# Minibinder design against a DUF3969 family protein

The target is a DUF3969 family protein from Lachnospiraceae.

Target sequence: MLLNKREGKNMKIEQVNFRKKSSDEKILLLMIVGALTALRERKVSVDEMSYFLFHPGMISKLKQKHCRKEILRIVREGCELEDIEDLVPEALPEAVDELYRRAMKLLGEMEEEKRHVWVKIKK

Starting binder: MSYLLRYELKLPGGYIATVAFHDNRVRVKVYNEDDNESRWMTIPRPPALVKAQVLEIVREALKKFGLPEDFDEENLKRLSS

Predicted structure:
């Protein structure tokens, strides 16, 4: 039996202003698609993505921001990937692909953003 | 589409336990939403058929993790993902 631990205190989410809900949700969804693409292409690990995006604290924060339920479900299921990798590793590629397709479908349904700069890097 | 049988239990102190079953294995994860800290273990167990079995697994994990074991058993819920 292995006891495992993930340290969470060294990471903070500071990049995106979620006050403009629709643009914030699209930025988040683009990050989700990027993470899932990188997982599909084996450029990142499930563990690394659990520090980036697919962790339970993200779910809690997005609920507080009233993020749409479809995005919350994708993030929750993304948090399940580590369980799938551990328990049913042969299902991992299909699980990643299914989330990717849902994320892409949702992204395609979102309205085009107004012509403005959405993301800035803080000095 | 669900790949695993899953349960969730809210614990004191902002902790949440999740229990995921497949075949004869269970993965128990306990995390704290405030600091994104998590701990888990994977052990041989058949899928739980009743609430008491799931709660026993959670208590075993909490003991191993050195976390408080006093929780409201009525907080246990099955996830439908």
């Amino acid at each position: 039996m292995l006891l495992n631990k993930r340290e969470g205190k060294n990471m903070k989410i500071e990049q995106v202003n979620f006050r403009k809900k629709s643009s914030d949700e699209k930025i988040l969804l683009l990050m989700i698609v990027g993470a899932l693409t990188a997982l599909r292409e084996r450029k990142v690990s499930v563990d690394e993505m659990s520090y980036f995006l697919f962790h339970p604290g993200m779910i809690s924060k997005l609920k507080q921001k009233h993020c749409r339920k479809e995005i919350l479900r994708i993030v929750r299921e993304g948090c399940e990937l580590e369980d799938i990798e551990d328990l049913v590793p042969e299902a991992l590629p299909e699980a990643v692909d299914e989330l990717y397709r849902r994320a892409m479908k949702l992204l395609g349904e979102m309205e085009e953003e107004k012509r403005h700069v959405w993301v800035k890097i803080k000095k | 589409m669900s790949y695993l049988l899953r349960y969730e239990l809210k614990l004191p102190g902002g902790y949440i336990a999740t229990v995921a079953f497949h075949d004869n294995r269970v993965r128990v994860k306990v995390y704290n939403e405030d600091d994104n800290e998590s701990r888990w273990m994977t052990i041989p167990r058949p899928p739980a058929l009743v609430k008491a079995q799931v709660l026993e697994i959670v208590r075993e994990a909490l003991k191993k993790f050195g976390l408080p074991e006093d929780f409201d058993e009525e907080n246990l819920k099955r996830l439908s993902s």

Every structure and binding effect here comes from computation, not experiment.

Candidate 1. With L4I, F65L and S81I in the binder, the target is predicted to be engaged far worse than by the incumbent, our starting design. No reliable pose emerges. The binder's loop residue L4 ordinarily rests against target D83, I84 and L87, its helical F65 meets target L3, and S81 has no steady partner. Reshaping those hydrophobic side chains may spoil the fit.

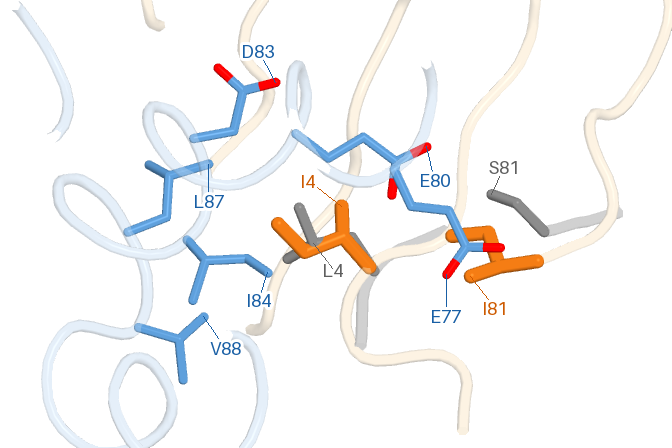
L4I and S81I with target residues including D83, I84 and L87; old side chains are gray, new ones orange and target residues blue. Each close-up shows one of several predicted models, with close polar atoms joined by dashes; the text follows the consensus of the predictions, so the two can differ.

Candidate 2. M1P with I16V versus the incumbent: stronger, by prediction. Neither original residue steadily touches the target. The new proline just grazes target E98, V16 makes no lasting contact, and binder A20 leaves target D83. These contacts hardly explain the gain, but both replacements carry forward.

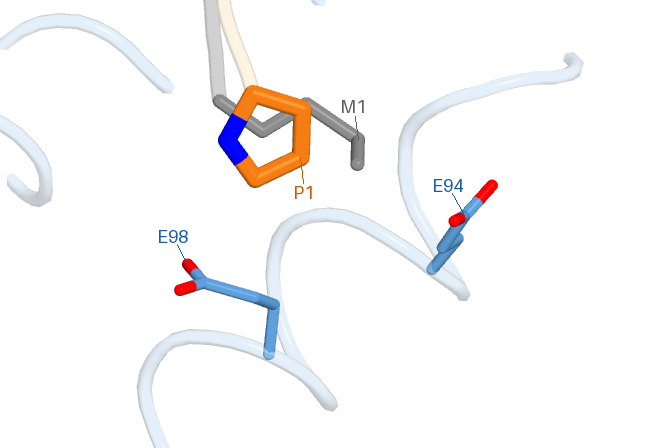
M1P with target E94 and E98.

Candidate 3. Relative to the incumbent, V19F with E33I greatly weakens the predicted association. Binder position 19, in the second strand, stays off the interface. Loop residue 33 goes from brushing target G57 and S60 to a backbone hydrogen bond with S60, but binder N36 loses its hold on target H55 and G57. The bulky phenylalanine may be distorting the sheet.

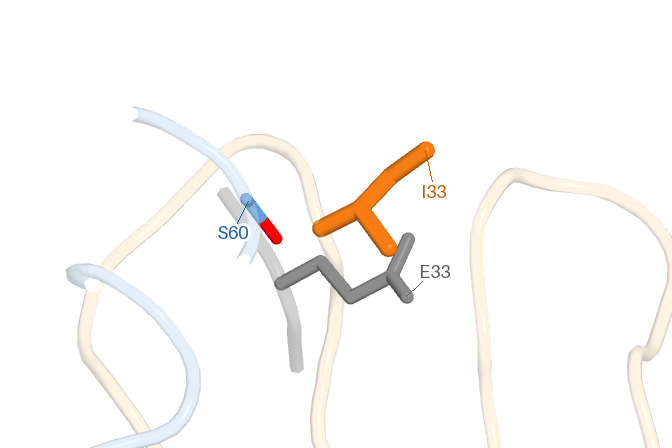
E33I with target S60.

Candidate 4. I'd call Y3F, D35P and R39L a heavy loser for predicted binding. In the incumbent, Y3 covers target I84, A91 and A95, D35 skims target G8, and R39 lies along target K5. Leucine would remove the like-charge pairing with K5, yet the model cannot place this binder with confidence, so we cannot tell what fails.

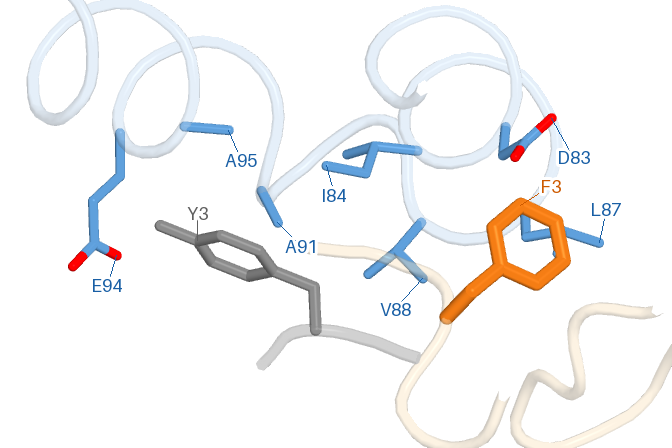
Y3F, laid onto the earlier design's pose, with target residues including I84, A91 and A95.

Candidate 5. Given R45A, P47R and S81N, the model expects improved binding. None of these loop positions steadily contacts the target, before or after. Binder A20 returns to target D83, while binder E37 stops packing against target K5. Any benefit is presumably indirect, and the whole set joins the incumbent.

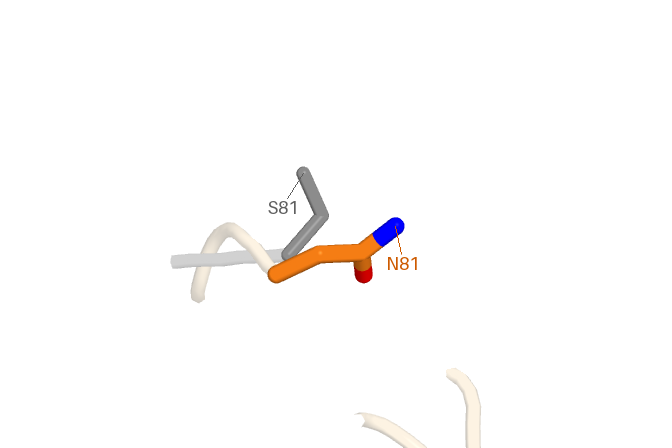
S81N, with no target residue near enough to draw.

Candidate 6. With A20D, R25N and R39T in place, predicted engagement is far worse than the incumbent's, and the pose is uncertain. Binder A20 sits against target D83, where another aspartate would likely be repelled. Asparagine cannot reproduce the salt bridge from binder R25 to target D86, and threonine shortens the side chain lying along target K5.

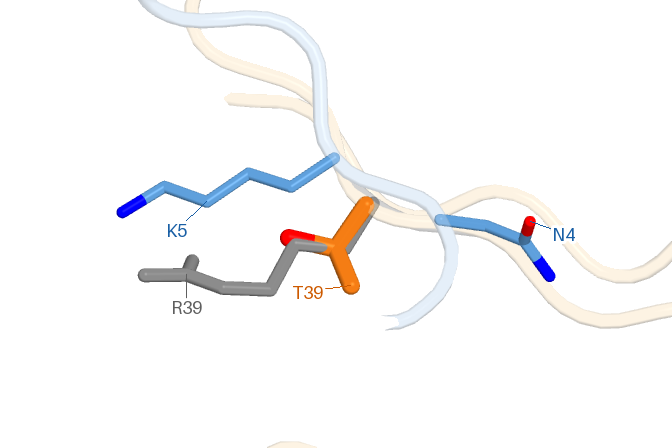
R39T, laid onto the earlier design's pose, with target N4 and K5.

Candidate 7. R6N, S38Q and W40Q versus the incumbent: far weaker in the model, with no dependable pose. The binder's R6 had formed a salt bridge with target E80, which needs a positive charge. Binder S38 and W40, in the fourth strand, had paired backbone to backbone with target R6 and N4, the tryptophan also covering that target strand. Separate anchors are probably disturbed at once.

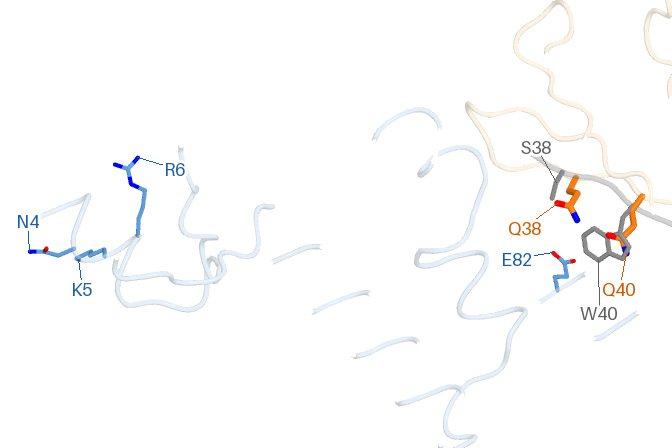
W40Q and S38Q with target N4, K5, R6 and E82.

Candidate 8. Relative to the incumbent, F21A, E33P and W40Y weaken the computed association. Binder positions 21 and 33 keep their faint contacts with target L87 and with target G57 and S60, respectively. Tyrosine, though aromatic, retains none of W40's steady contacts, and the backbone pairing of binder S38 with target R6 goes too. I infer that the larger indole ring helps hold these strands together.

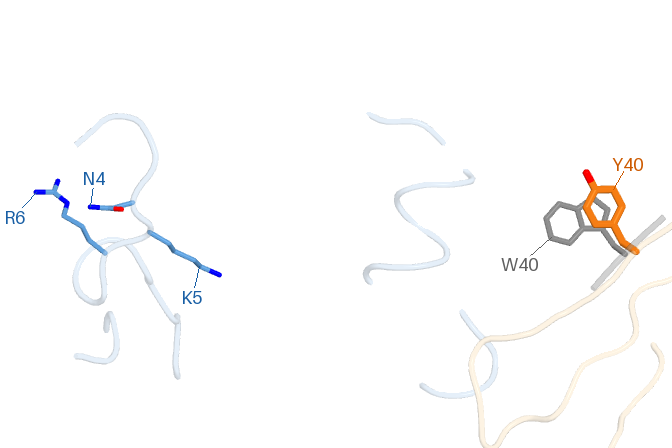
W40Y with target N4, K5 and R6.

Candidate 9. I'd call R27K, Y31L and S38R about neutral for predicted binding, so the incumbent stays. In the binder's third strand, K27 keeps the arginine's salt bridges to target D83 and D86 but gives up E82, while L31 still packs against target P56. The pose shifts, and R38 trades pairing with target R6 for salt bridges to target D47 and E82 and a hydrogen bond to S50. Gains and losses seem to cancel.

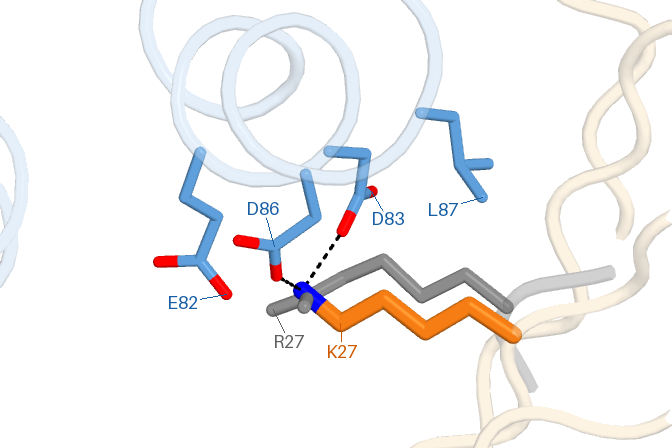
R27K with target E82, D83, D86 and L87.

Candidate 10. Given N36G, E37S and F65Y, the model expects diminished binding. Glycine drops N36's hydrogen bond to the backbone of target G57. Serine gives up E37's salt bridge to target K5 and merely brushes target G8, while Y65 loses a faint touch on target M1. The missing polar contacts plausibly outweigh relief from repulsion between binder E37 and target E7.

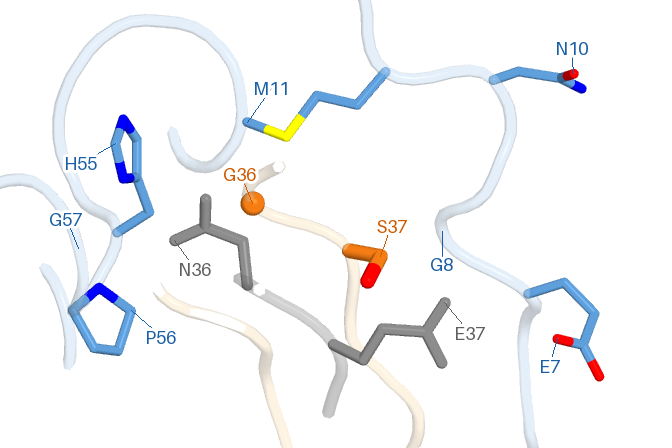
N36G and E37S with target residues including E7, G8, H55 and G57.

Candidate 11. With R6K, R27H and E33R in place, the target is engaged far worse in the prediction, and no trustworthy pose appears. Lysine keeps the charge facing target E80 but has less reach, and R33 reverses a charge near target G57 and S60. Histidine, short and mostly neutral, seems a poor substitute for R27 among target E82, D83 and D86, where lysine was tolerated in candidate 9.

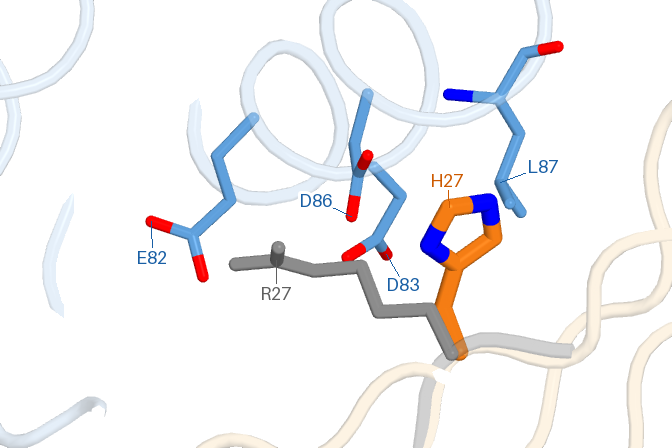
R27H, laid onto the earlier design's pose, with target E82, D83, D86 and L87.

Candidate 12. Y3L, V28A and N75E versus the incumbent: weaker, as computed. Where the binder's tyrosine spanned target I84, A91 and A95, leucine only just reaches A91. Binder positions 28 and 75 have no steady target contact either way. Leaving this hydrophobic patch uncovered is a likely cost, although V28A could also loosen the fold.

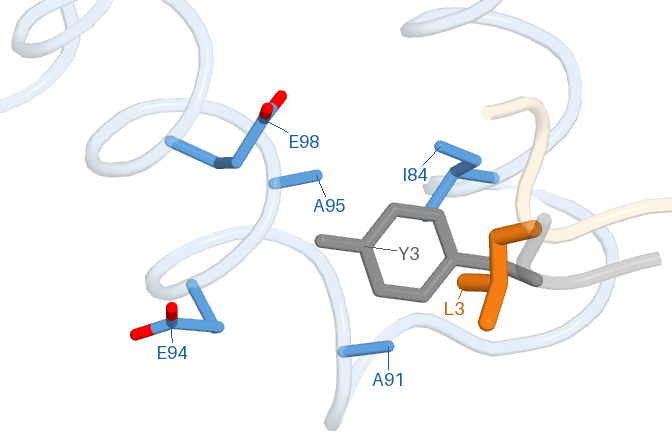
Y3L with target residues including I84, A91 and A95.

Candidate 13. Relative to the incumbent, E37V, S38P and W40Y weaken the modelled association. Binder V37 and P38 find target Y51 and P56, but the salt bridge to target K5 and the pairing with target R6 vanish. Proline has no backbone NH to offer a neighboring strand, and Y40 again finds no steady partner. The new packing apparently cannot compensate.

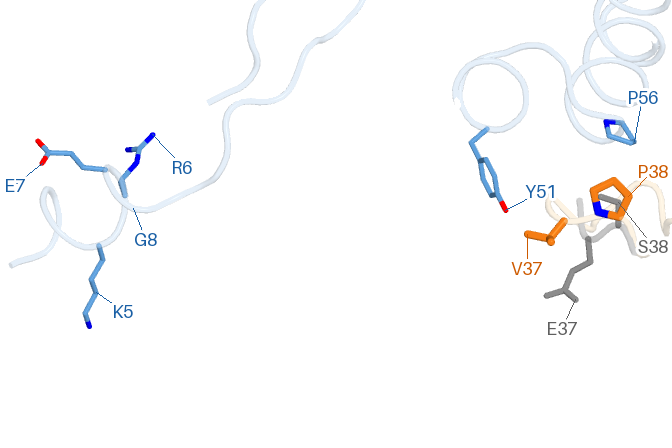
E37V and S38P with target residues including K5, R6, Y51 and P56.

Candidate 14. I'd call S2P, Y15R and T42V a winner for predicted binding, and they carry forward. Unlike the serine, binder P2 packs against target I84, V88 and A91, taking over as binder Y3 withdraws. V42 surrenders threonine's hydrogen bond to target D86, and position 15 stays off the interface. Binder H22 and R25 gain contacts with target L87. A rigid, nonpolar proline plausibly suits this patch, though it is not tested alone.

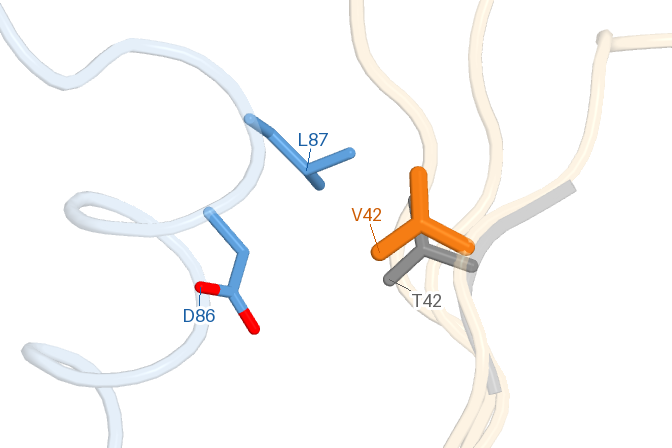
T42V with target D86 and L87.

Candidate 15. Given W40G and M41T, the model expects greatly diminished binding. Glycine removes the ring over target N4, K5 and R6, and the backbone bonds to N4 disappear with it. T41 loses methionine's light touch on target N4. The pose shifts and binder P2 leaves target V88, suggesting that this strand helps position the whole binder.

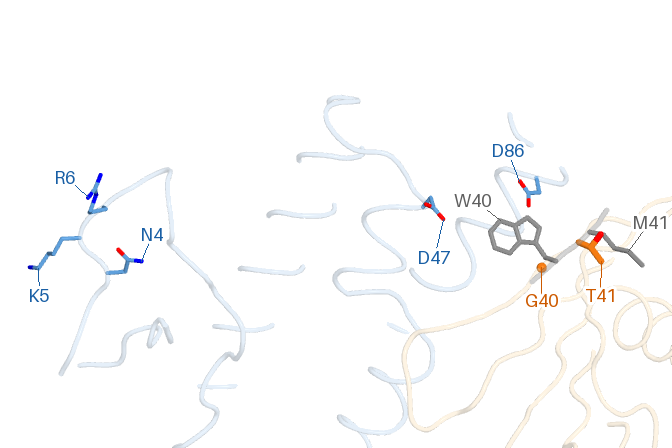
W40G and M41T with target residues including N4, K5 and R6.

Candidate 16. With P1L, L4F and F65Q in place, predicted engagement falls far below the incumbent's. Yet binder L1 now packs on target A95, where proline only grazed E98; F4 adds target L87 to D83 and I84; and Q65 still meets target L3. The contacts don't explain this loss.

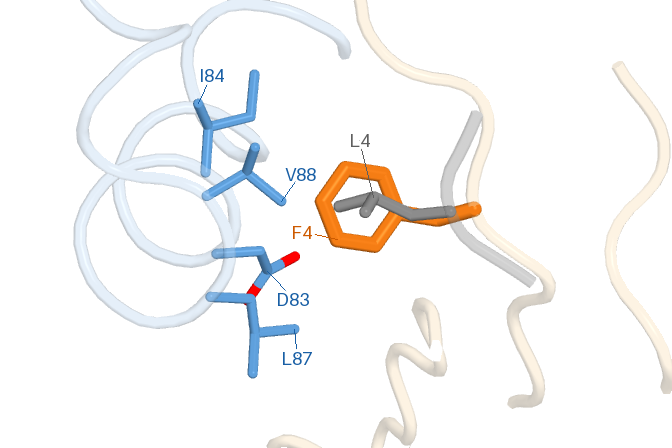
L4F with target D83, I84, L87 and V88.

Candidate 17. W40L with F65Y versus the incumbent: far weaker, by prediction. Binder L40 abandons target N4, K5 and R6 and only brushes D86, while Y65 loses target L3. The pose shifts, and binder S38 loses a hydrogen bond to target R6. Hydrophobicity alone seems insufficient at position 40.

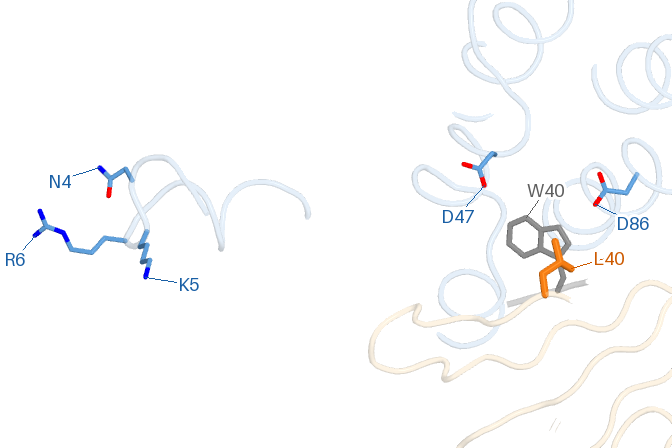
W40L with target residues including N4, K5, R6 and D86.

The best design is candidate 14, which carries M1P, S2P, Y15R, I16V, T42V, R45A, P47R and S81N. It is predicted to bind far better than the start, with a confidently modelled interface.

Final binder: PPYLLRYELKLPGGRVATVAFHDNRVRVKVYNEDDNESRWMVIPAPRALVKAQVLEIVREALKKFGLPEDFDEENLKRLSN

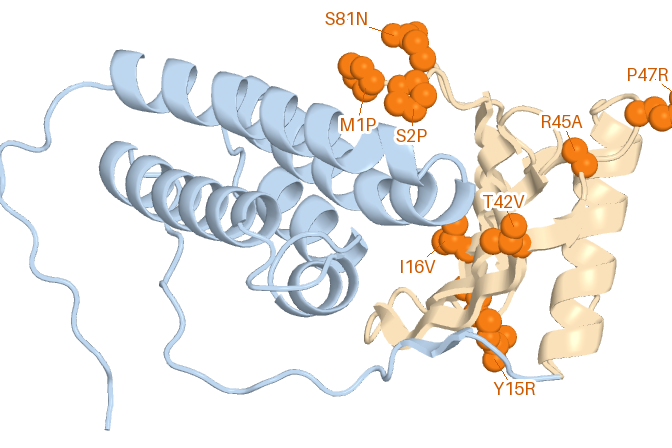
The final complex, with the target pale blue, the binder pale orange and side chains that differ from the start as orange spheres.

So what does this target want? Replacements always come in groups, so each preference is an inference. The predictions favor a binder strand paired with target N4 through R6, with tryptophan at binder position 40 and a backbone at 38 that can hydrogen-bond. Every candidate lacking W40 fares worse. Nearby, they favor a polar N36 toward target H55 and G57, an acidic E37 beside target K5, and F65 against target L3.

Facing the target's acidic E80, E82, D83 and D86, they favor long, positive side chains: binder R6, R25, R27 and K29, with lysine tolerated at 27 in one combination. Binder A20, against target D83, is best left small and uncharged.

Over target I84, L87, V88 and A91, they favor close, largely nonpolar packing from binder P2, L4 and H22, and over target P56 a hydrophobic residue such as Y31.

Finally, the predictions argue against stripping positive charge from opposite the acidic patch, putting proline in the pairing strand, or assuming that a similar or larger hydrophobic side chain will serve at binder positions 4, 40 or 65.